# A nanobody interface with a Zn-ribbon protein from Bordetella ansorpii

The target was a predicted nucleic-acid-binding protein containing a Zn-ribbon, from Bordetella ansorpii, or possibly one domain of it: MSYDKPMPLIDVWNRPFWEACREGRLIAQKCLQSGEVWFPPAPISPVSRTEQWEWVHLSGMGRVASWVVFHKGYFKGFSAELPYVVAQIDLQEGPSLLSNLIDVEASEITTGMPVEVVFQNAAEGMLIPCFKKRKDAA

The starting binder was a 115-residue nanobody (VHH): QVQLQESGGGLVQAGGSLRLSCAVSGIDIRFDYMYWYRQAPGKQRELVAIITLSDRTGYADSAKGRFTISRDNTKNTVYLQMDNLKPEDTAVYYCNAELLFLHYWGQGTQVTVSS

Folding the sequences together gives this model.
């Protein structure tokens, strides 16, 4: 039997992140001492030794650093659009995050490709940040 | 199907060491956030260690300086080296992978530290 039921990890400390997603806003934790912003959301900072932080609003703009194409679904809520792309996105504000890159053919993806956040329904009314190619005036 | 299988737990005397392994199948750990959690009897599950895509690591205060998270991408396996173990480290340790904000859990491995 599979031990994995893919579920969001929701806690009192990270509720603001999920509420922001519902409102179409991307936020992240920022260290109050260093000013460094990090992902993924966590109760402790992977980028500093202090536990003093605040939520900050992010633009949602970034660039593709790397990616992988998945041809096999792992769960219905996230895999309805096979094949799907998991990409490392380098955000304008500094941190990187892993997200689904949507509405793109794998052959179109290039390193440094500009992207912007969009929020997609994942499960039970939860919105998660995904990314799409950002259009530039041709 | 995503599957996480922990191993390496057991009984160890205080001051000793254990290395936990988490063999992952169905996803590529190069493209996941990987975590170790633990849960002692009667307590809430707590985060112990995190490793990111660039091999940056973070630890709970109770684990800093004693535990080391690492991974071997060629074996699709994550490790937790636990040194200088204390009786309060006694818990079920769980491997966890996060893909697209959803978490997958292993069944856990028991670590028991005797005084």
């Amino acid at each position: 039997m599979s031990y994995d039921k893919p579920m969001p990890l929701i806690d009192v400390w990270n509720r603001p992140f999920w509420e922001a997603c519902r409102e179409g806003r991307l936020i992240a934790q920022k260290c109050l001492q260093s000013g460094e912003v990090w992902f993924p959301p966590a109760p402790i900072s992977p980028v500093s030794r202090t536990e003093q932080w605040e939520w900050v609003h992010l633009s949602g703009m970034g660039r593709v650093a790397s990616w992988v194409v998945f041809h096999k679904g792992y769960f219905k809520g996230f895999s309805a659009e096979l094949p799907y792309v998991v990409a490392q996105i380098d955000l304008q504000e500094g941190p990187s995050l892993l997200s689904n890159l949507i509405d793109v053919e794998a052959s179109e993806i290039t390193t440094g490709m500009p992207v912007e956040v969009v929020f997609q329904n994942a499960a039970e009314g939860m919105l998660i940040p995904c990314f799409k190619k950002r259009k530039d005036a041709a | 199907q995503v599957q996480l299988q922990e191993s390496g737990g057991g009984l160890v005397q205080a001051g000793g060491s254990l290395r936990l392994s988490c063999a992952v199948s169905g996803i590529d750990i190069r493209f996941d956030y990987m975590y170790w959690y633990r849960q002692a009897p009667g307590k809430q599950r707590e985060l112990v260690a995190i490793i990111t895509l660039s091999d940056r690591t973070g630890y709970a205060d109770s684990a800093k300086g004693r535990f080391t998270i690492s991974r071997d991408n060629t074996k699709n396996t994550v490790y937790l080296q636990m040194d200088n173990l204390k009786p309060e480290d006694t818990a079920v340790y769980y491997c966890n992978a996060e893909l697209l904000f959803l978490h997958y859990w292993g069944q856990g491995t028991q670590v028991t530290v005797s005084s």

The site was largely hydrophobic. The binder's CDR3 lay against the target's N-terminal loop (P6 to L9), its aromatic residues W18, F75 and F78, and strand residues including V86. CDR1 and CDR2 covered target P40, V68 and L98 and reached out to E36. Residues are numbered sequentially along each chain, without an antibody numbering scheme.

All structures and outcomes here were predicted by a model, and none was tested experimentally. Each round mutated the parent sequence, meaning the best binder so far, and was compared with it.

## CDR3, CDR1 and the hydrophobic face

Round 1 introduced L102M/H103Y in CDR3. Binder L102 had packed against target P6, M7, P8 and F78, while H103 lay on target L9 and formed a backbone-to-backbone hydrogen bond with M7. The modelled interface deteriorated, and the pair was discarded. The mutant could not be placed reliably on the target. A more flexible methionine or a bulkier tyrosine may have fitted the N-terminal loop poorly, but their effects could not be separated.

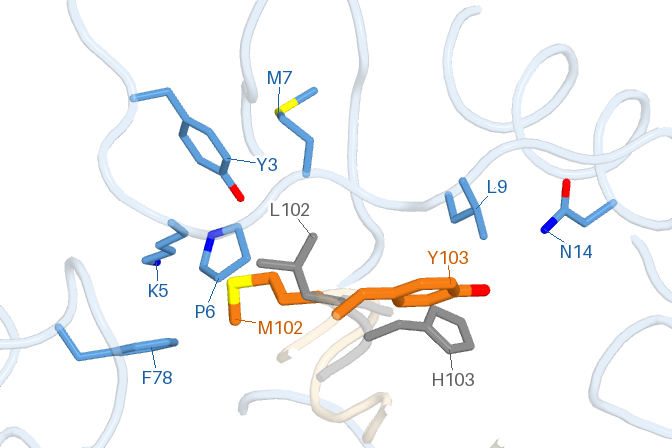
L102M/H103Y near target P6, M7, L9 and F78, with old side chains in gray, new ones in orange and target residues in blue. Throughout, dashed lines are the polar contacts of just the one model drawn; a bond that most other predictions lack is treated as absent in the text.

Round 2 tested F31S/Y33L in CDR1, where F31 had rested on target V68, and Y33 had contacted target P40 and hydrogen-bonded to the backbone of L98. Computed binding went down, with no dependable binding geometry, so the parent sequence was kept. Removing both aromatic rings may have left too little surface against the target, though either mutation could have been responsible.

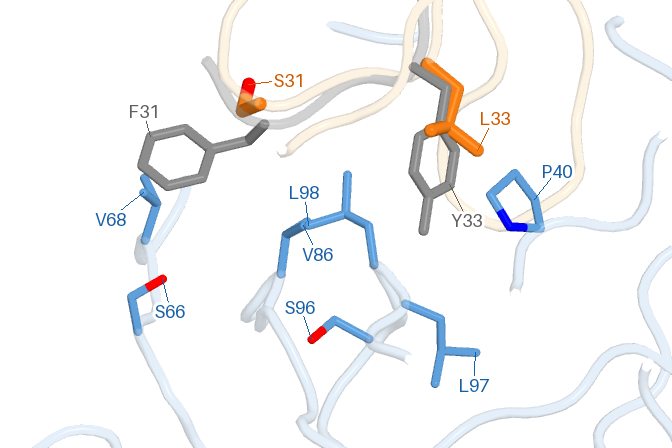
F31S/Y33L beside target P40, V68 and L98.

In round 3, I50H/L99E replaced a CDR2 isoleucine that touched target P40 and a CDR3 leucine that touched target F75 and V86. Computed binding was essentially unchanged, and the mutations were not adopted. H50 only grazed target A42, and E99 kept F75 but lost V86. The binder also lost the Y33 hydrogen bond and the contact of L53 with target Q88. These losses did not explain the even result, although glutamate's methylene groups may have partly stood in for leucine.

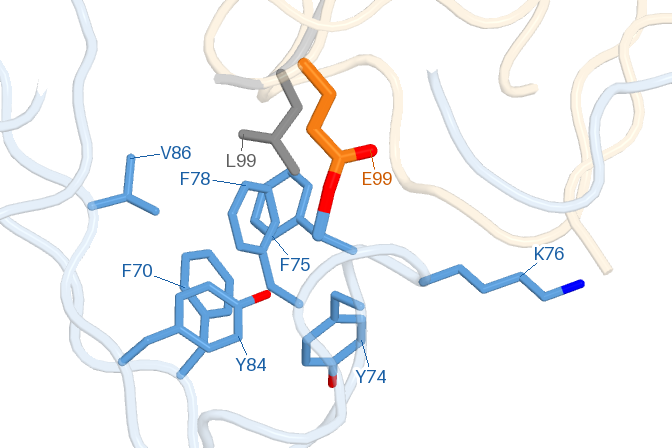
L99E among target Y74, F75, Y84 and V86.

## CDR2 and the flanking loops

Round 4 made the single mutation Y59F, removing the hydroxyl from a CDR2 residue that had only brushed target I44. The modelled interface deteriorated and the mutation was set aside. The resulting placement was uncertain, and so marginal an original contact offered no explanation.

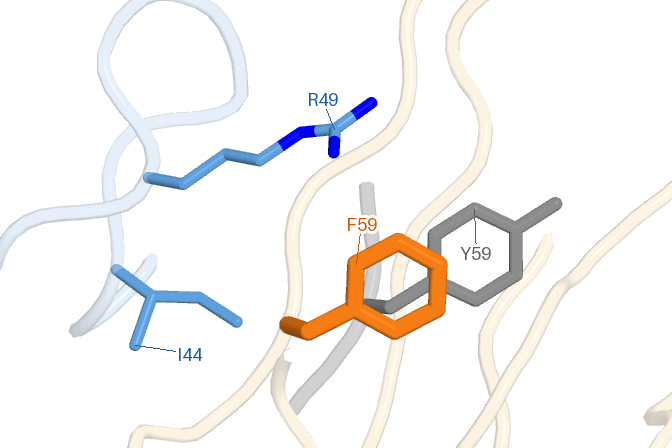
Y59F with target I44 and R49.

L99V, in round 5, shortened the CDR3 side chain that lay against target F75 and V86. Computed binding fell, no reliable complex emerged, and leucine was retained. Since glutamate had been tolerated here alongside I50H, hydrophobicity alone was unlikely to be the requirement. Leucine and glutamate both reach farther than valine and lack its branch next to the backbone, so length or shape probably mattered more.

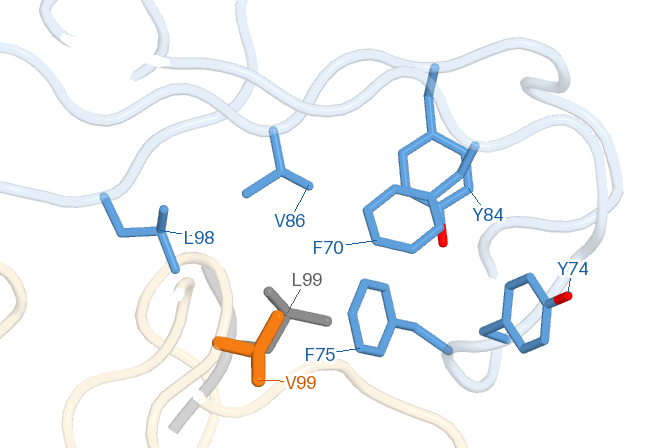
L99V near target F75, V86 and L98.

Round 6 examined R56G. Binder R56 had formed a salt bridge with target E36 and packed against V47. Computed binding went down, and the parent sequence stood. Although the mutant's position on the target was unresolved, glycine could supply neither the charge nor the long aliphatic stem, which suggested that arginine helped anchor CDR2.

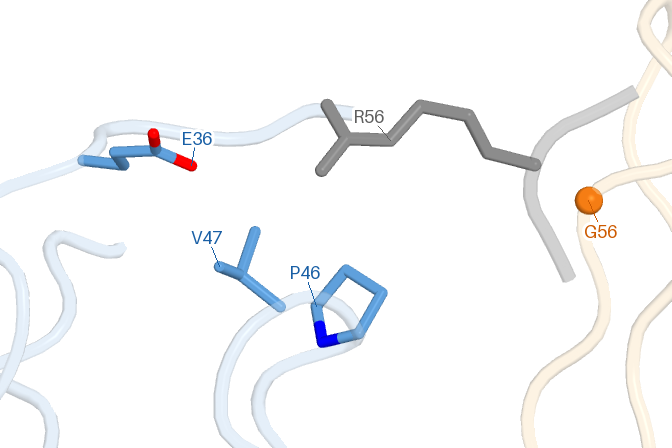
R56G next to target E36, P46 and V47.

Round 7 combined R56A/H103V, altering the same salt-bridging arginine and the histidine beside target M7 and L9. The modelled interface deteriorated, and neither mutation was kept. There was no trustworthy structure to inspect. The missing positive charge was a plausible cause, consistent with R56G, but H103V may have contributed.

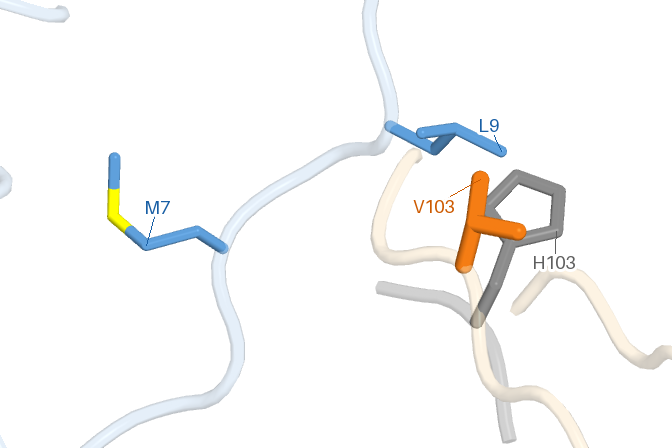
H103V beside target M7 and L9.

F31V/L102G followed in round 8, at the binder's contacts with target V68 and with P6, M7, P8 and F78, respectively. Computed binding dropped, leaving the parent sequence in place. The model found no convincing arrangement for the complex. Both mutations removed hydrophobic bulk, and glycine may also have loosened CDR3, but neither was tested alone.

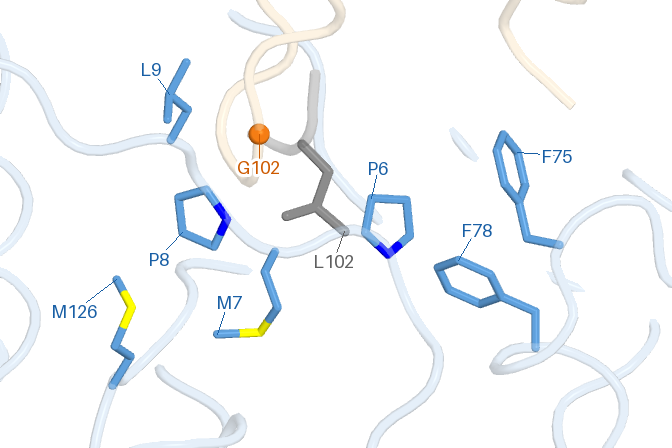
L102G near target P6, M7, P8 and F78.

Round 9 introduced G58F in CDR2, where the glycine had scarcely reached target I44. The modelled interface improved greatly, and this mutant became the parent sequence. F58 packed against target W38, A42 and P46. Elsewhere, binder R56 gained target P46, L100 gained target Y84, and framework K64 hydrogen-bonded to the backbone of target R49, while I50 lost P40. The ring probably filled a nonpolar space that glycine had left empty, since tryptophan and proline both offer good surfaces for aromatic packing.

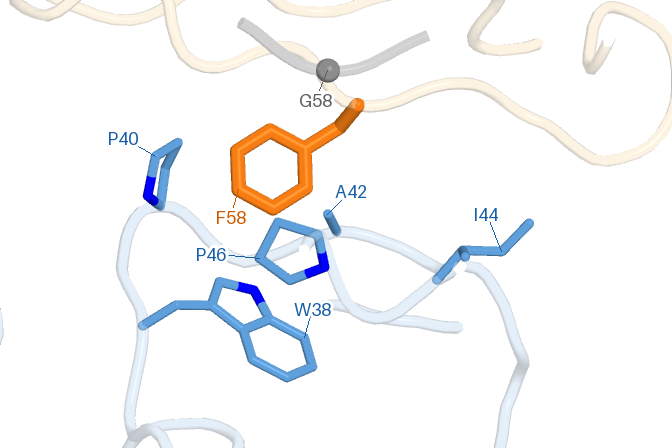
G58F among target W38, P40, A42, I44 and P46.

## Side-chain shape across the three CDRs

Round 10 exchanged leucine for its isomer with L102I. In the new parent sequence, L102 contacted target P6, M7 and P8. Computed binding stayed about level, so leucine remained. I102 kept P6 and otherwise lay against target F75 and F78. Binder F58 gained target P40, while H103 lost P8 and its backbone hydrogen bond to M7. One set of hydrophobic contacts apparently substituted for another.

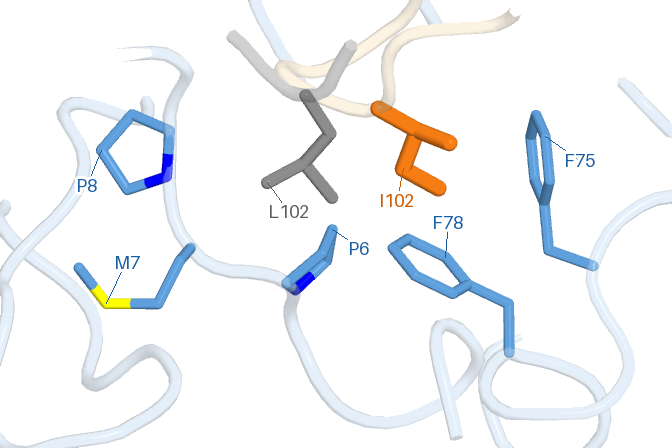
L102I with target P6, M7, P8, F75 and F78.

Round 11 tested T57S/L100I. Binder T57 had been in marginal contact with target P46, and L100 had packed against target Y84, V86, S99 and N100. The modelled interface was neither better nor worse, and the pair was not carried forward. S57 remained peripheral, and I100 exchanged Y84 for F78. Binder Y33 and F58 gained target L98 and P40, respectively, whereas F101 lost target L97 and H103 lost its hydrogen bond. These conservative substitutions seemed to redistribute packing without net benefit.

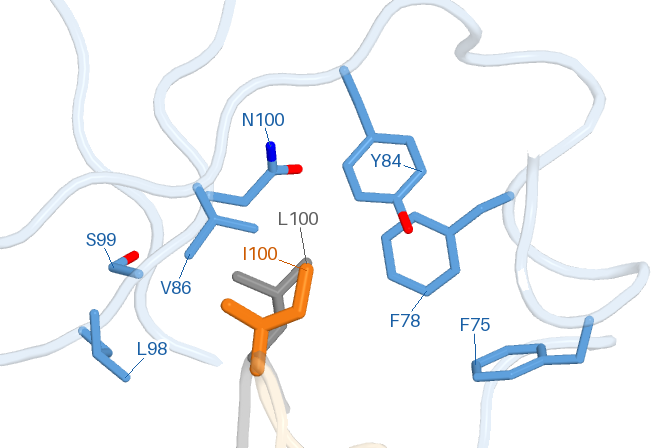
L100I near target F78, Y84, V86, S99 and N100.

In round 12, F58P replaced the ring that lay on target W38, A42 and P46. Computed binding went down, and phenylalanine was kept. P58 still touched A42 and P46 but no longer reached W38. Binder F101 also lost target I128, and H103 lost P8. Together with G58F, this suggested that the position benefited from a side chain large enough to reach the tryptophan, although proline's backbone constraint may also have mattered.

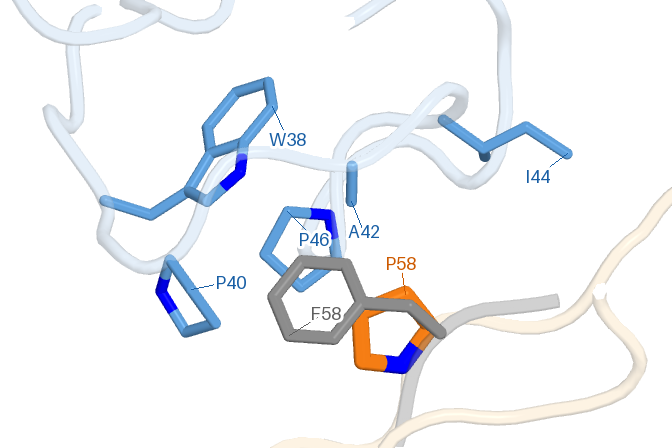
F58P beside target W38, A42 and P46.

Round 13 removed two hydroxyls with Y33F/Y104F. Binder Y33 had been packing against target F39 and P40, and Y104 against P6 and F75. The modelled interface deteriorated, so both tyrosines stayed. The phenylalanines preserved those contacts, while binder I50 regained target P40 and H103 lost P8. These small shifts did not clearly account for the decline, and it could not be assigned to either hydroxyl.

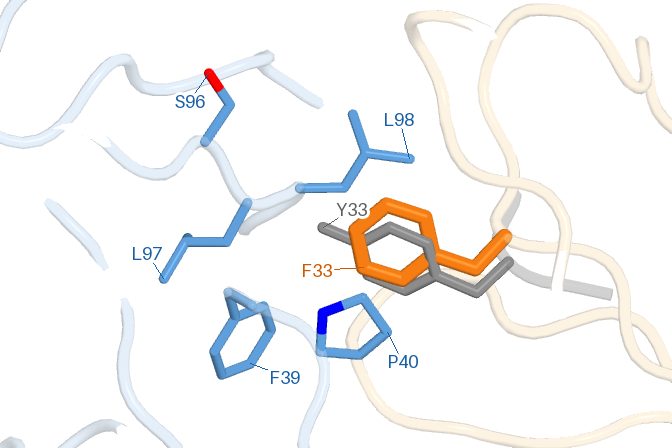
Y33F with target F39, P40 and L98.

## The W18 patch and the strands around L98

Round 14 paired Y59F/F101W. Binder Y59 lay at the fringe near target I44, while F101 sat among target F17, W18, F39, L97, I128 and P129. Computed binding went up, and the double mutant became the parent sequence. W101 contacted the same residues as F101, and F59 only skimmed I44 and R49. Binder I50 and F58 gained target P40 and K64 packed against R49, although L102 lost M7 and P8 and H103 lost its backbone hydrogen bond. The larger indole may have filled the hydrophobic patch more fully. However, F101W was never tested alone, and the earlier decline with Y59F came in a different parent sequence, so the credit belonged to the pair.

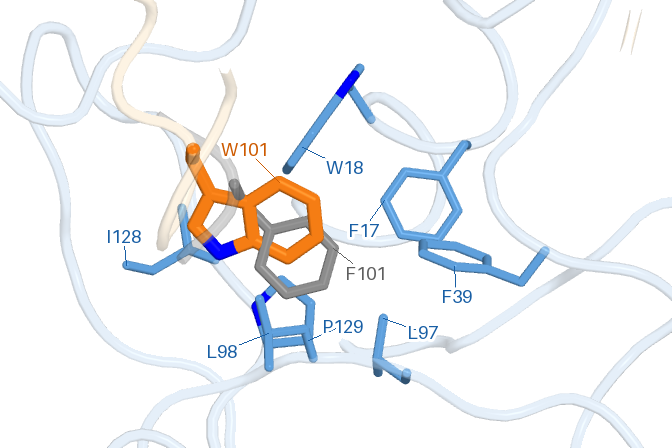
F101W among target F17, W18, F39, L97, I128 and P129.

Round 15 introduced Y35I/R56Y. Binder Y35 had made little contact with target P40, whereas R56 formed its salt bridge with E36 and lay against P46. Computed binding fell sharply, and the pair was rejected. No credible placement was obtained. As in the other rounds that replaced R56, losing the charge opposite E36 was a likely factor, but Y35I could also have disturbed the binder's own packing.

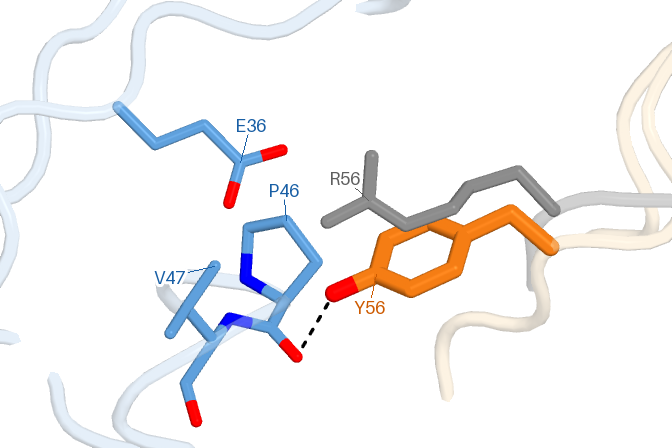
R56Y next to target E36, P46 and V47.

Round 16 tested Y33L/L53Y. In this parent sequence, Y33 contacted target F39, P40 and L98 and hydrogen-bonded to the L98 backbone, while L53 also touched L98. The modelled interface improved, and both mutations were kept. L33 retained only P40, and Y53 packed against both Q88 and L98. The new ring may have compensated for the one removed, covering the strands from CDR2. Y33L had accompanied a decline when paired with F31S, so its effect may have depended on the surrounding residues.

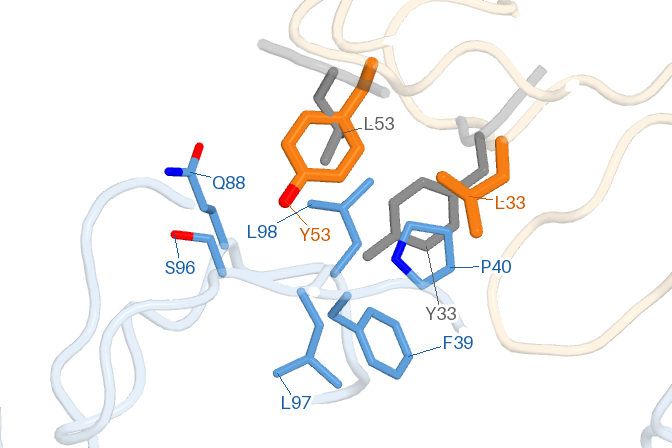
Y33L/L53Y near target F39, P40, Q88 and L98.

## The interface as a whole

The best design carried Y33L/L53Y/G58F/Y59F/F101W: QVQLQESGGGLVQAGGSLRLSCAVSGIDIRFDLMYWYRQAPGKQRELVAIITYSDRTFFADSAKGRFTISRDNTKNTVYLQMDNLKPEDTAVYYCNAELLWLHYWGQGTQVTVSS

Its computed binding was far above that of the starting nanobody, and its interface was predicted with confidence. Framework residues also took part, with binder R45 forming a salt bridge to target D11, Y37 hydrogen-bonding to D11, and L47 resting on target W13 and P43.

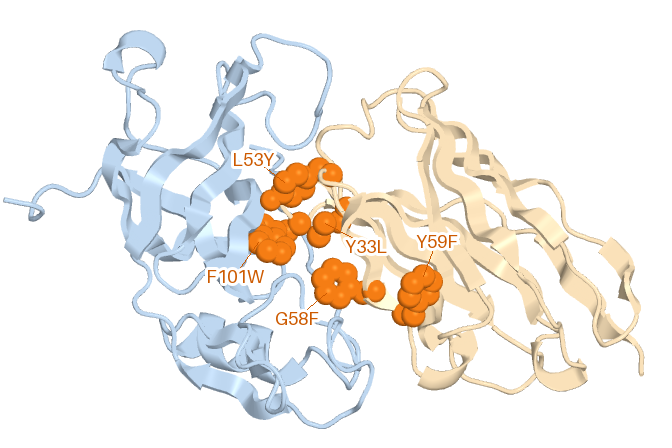
The final complex, with the target in pale blue, the binder in pale orange and side chains that differ from the start as orange spheres.

For this target, the predictions favored broad hydrophobic coverage with a charged anchor in CDR2. The clearest preferences were an aromatic ring at binder position 58, against target W38, A42 and P46, and arginine at 56, opposite target E36. In CDR3, they favored a large aromatic at 101 for the W18 patch, leucine at 99, and leucine or isoleucine at 100 and 102. Tyrosine at 53 with leucine at 33 suited the surface around target L98, on evidence from the pair only. The backbone hydrogen bond to target M7 appeared dispensable.

The predictions argued against removing the charge at 56, placing glycine or proline at 58, or shortening 99 to valine. More tentatively, because these mutations came in pairs, they disfavored shrinking F31, replacing H103, putting glycine or methionine at 102, and removing the hydroxyls at 33 and 104 together.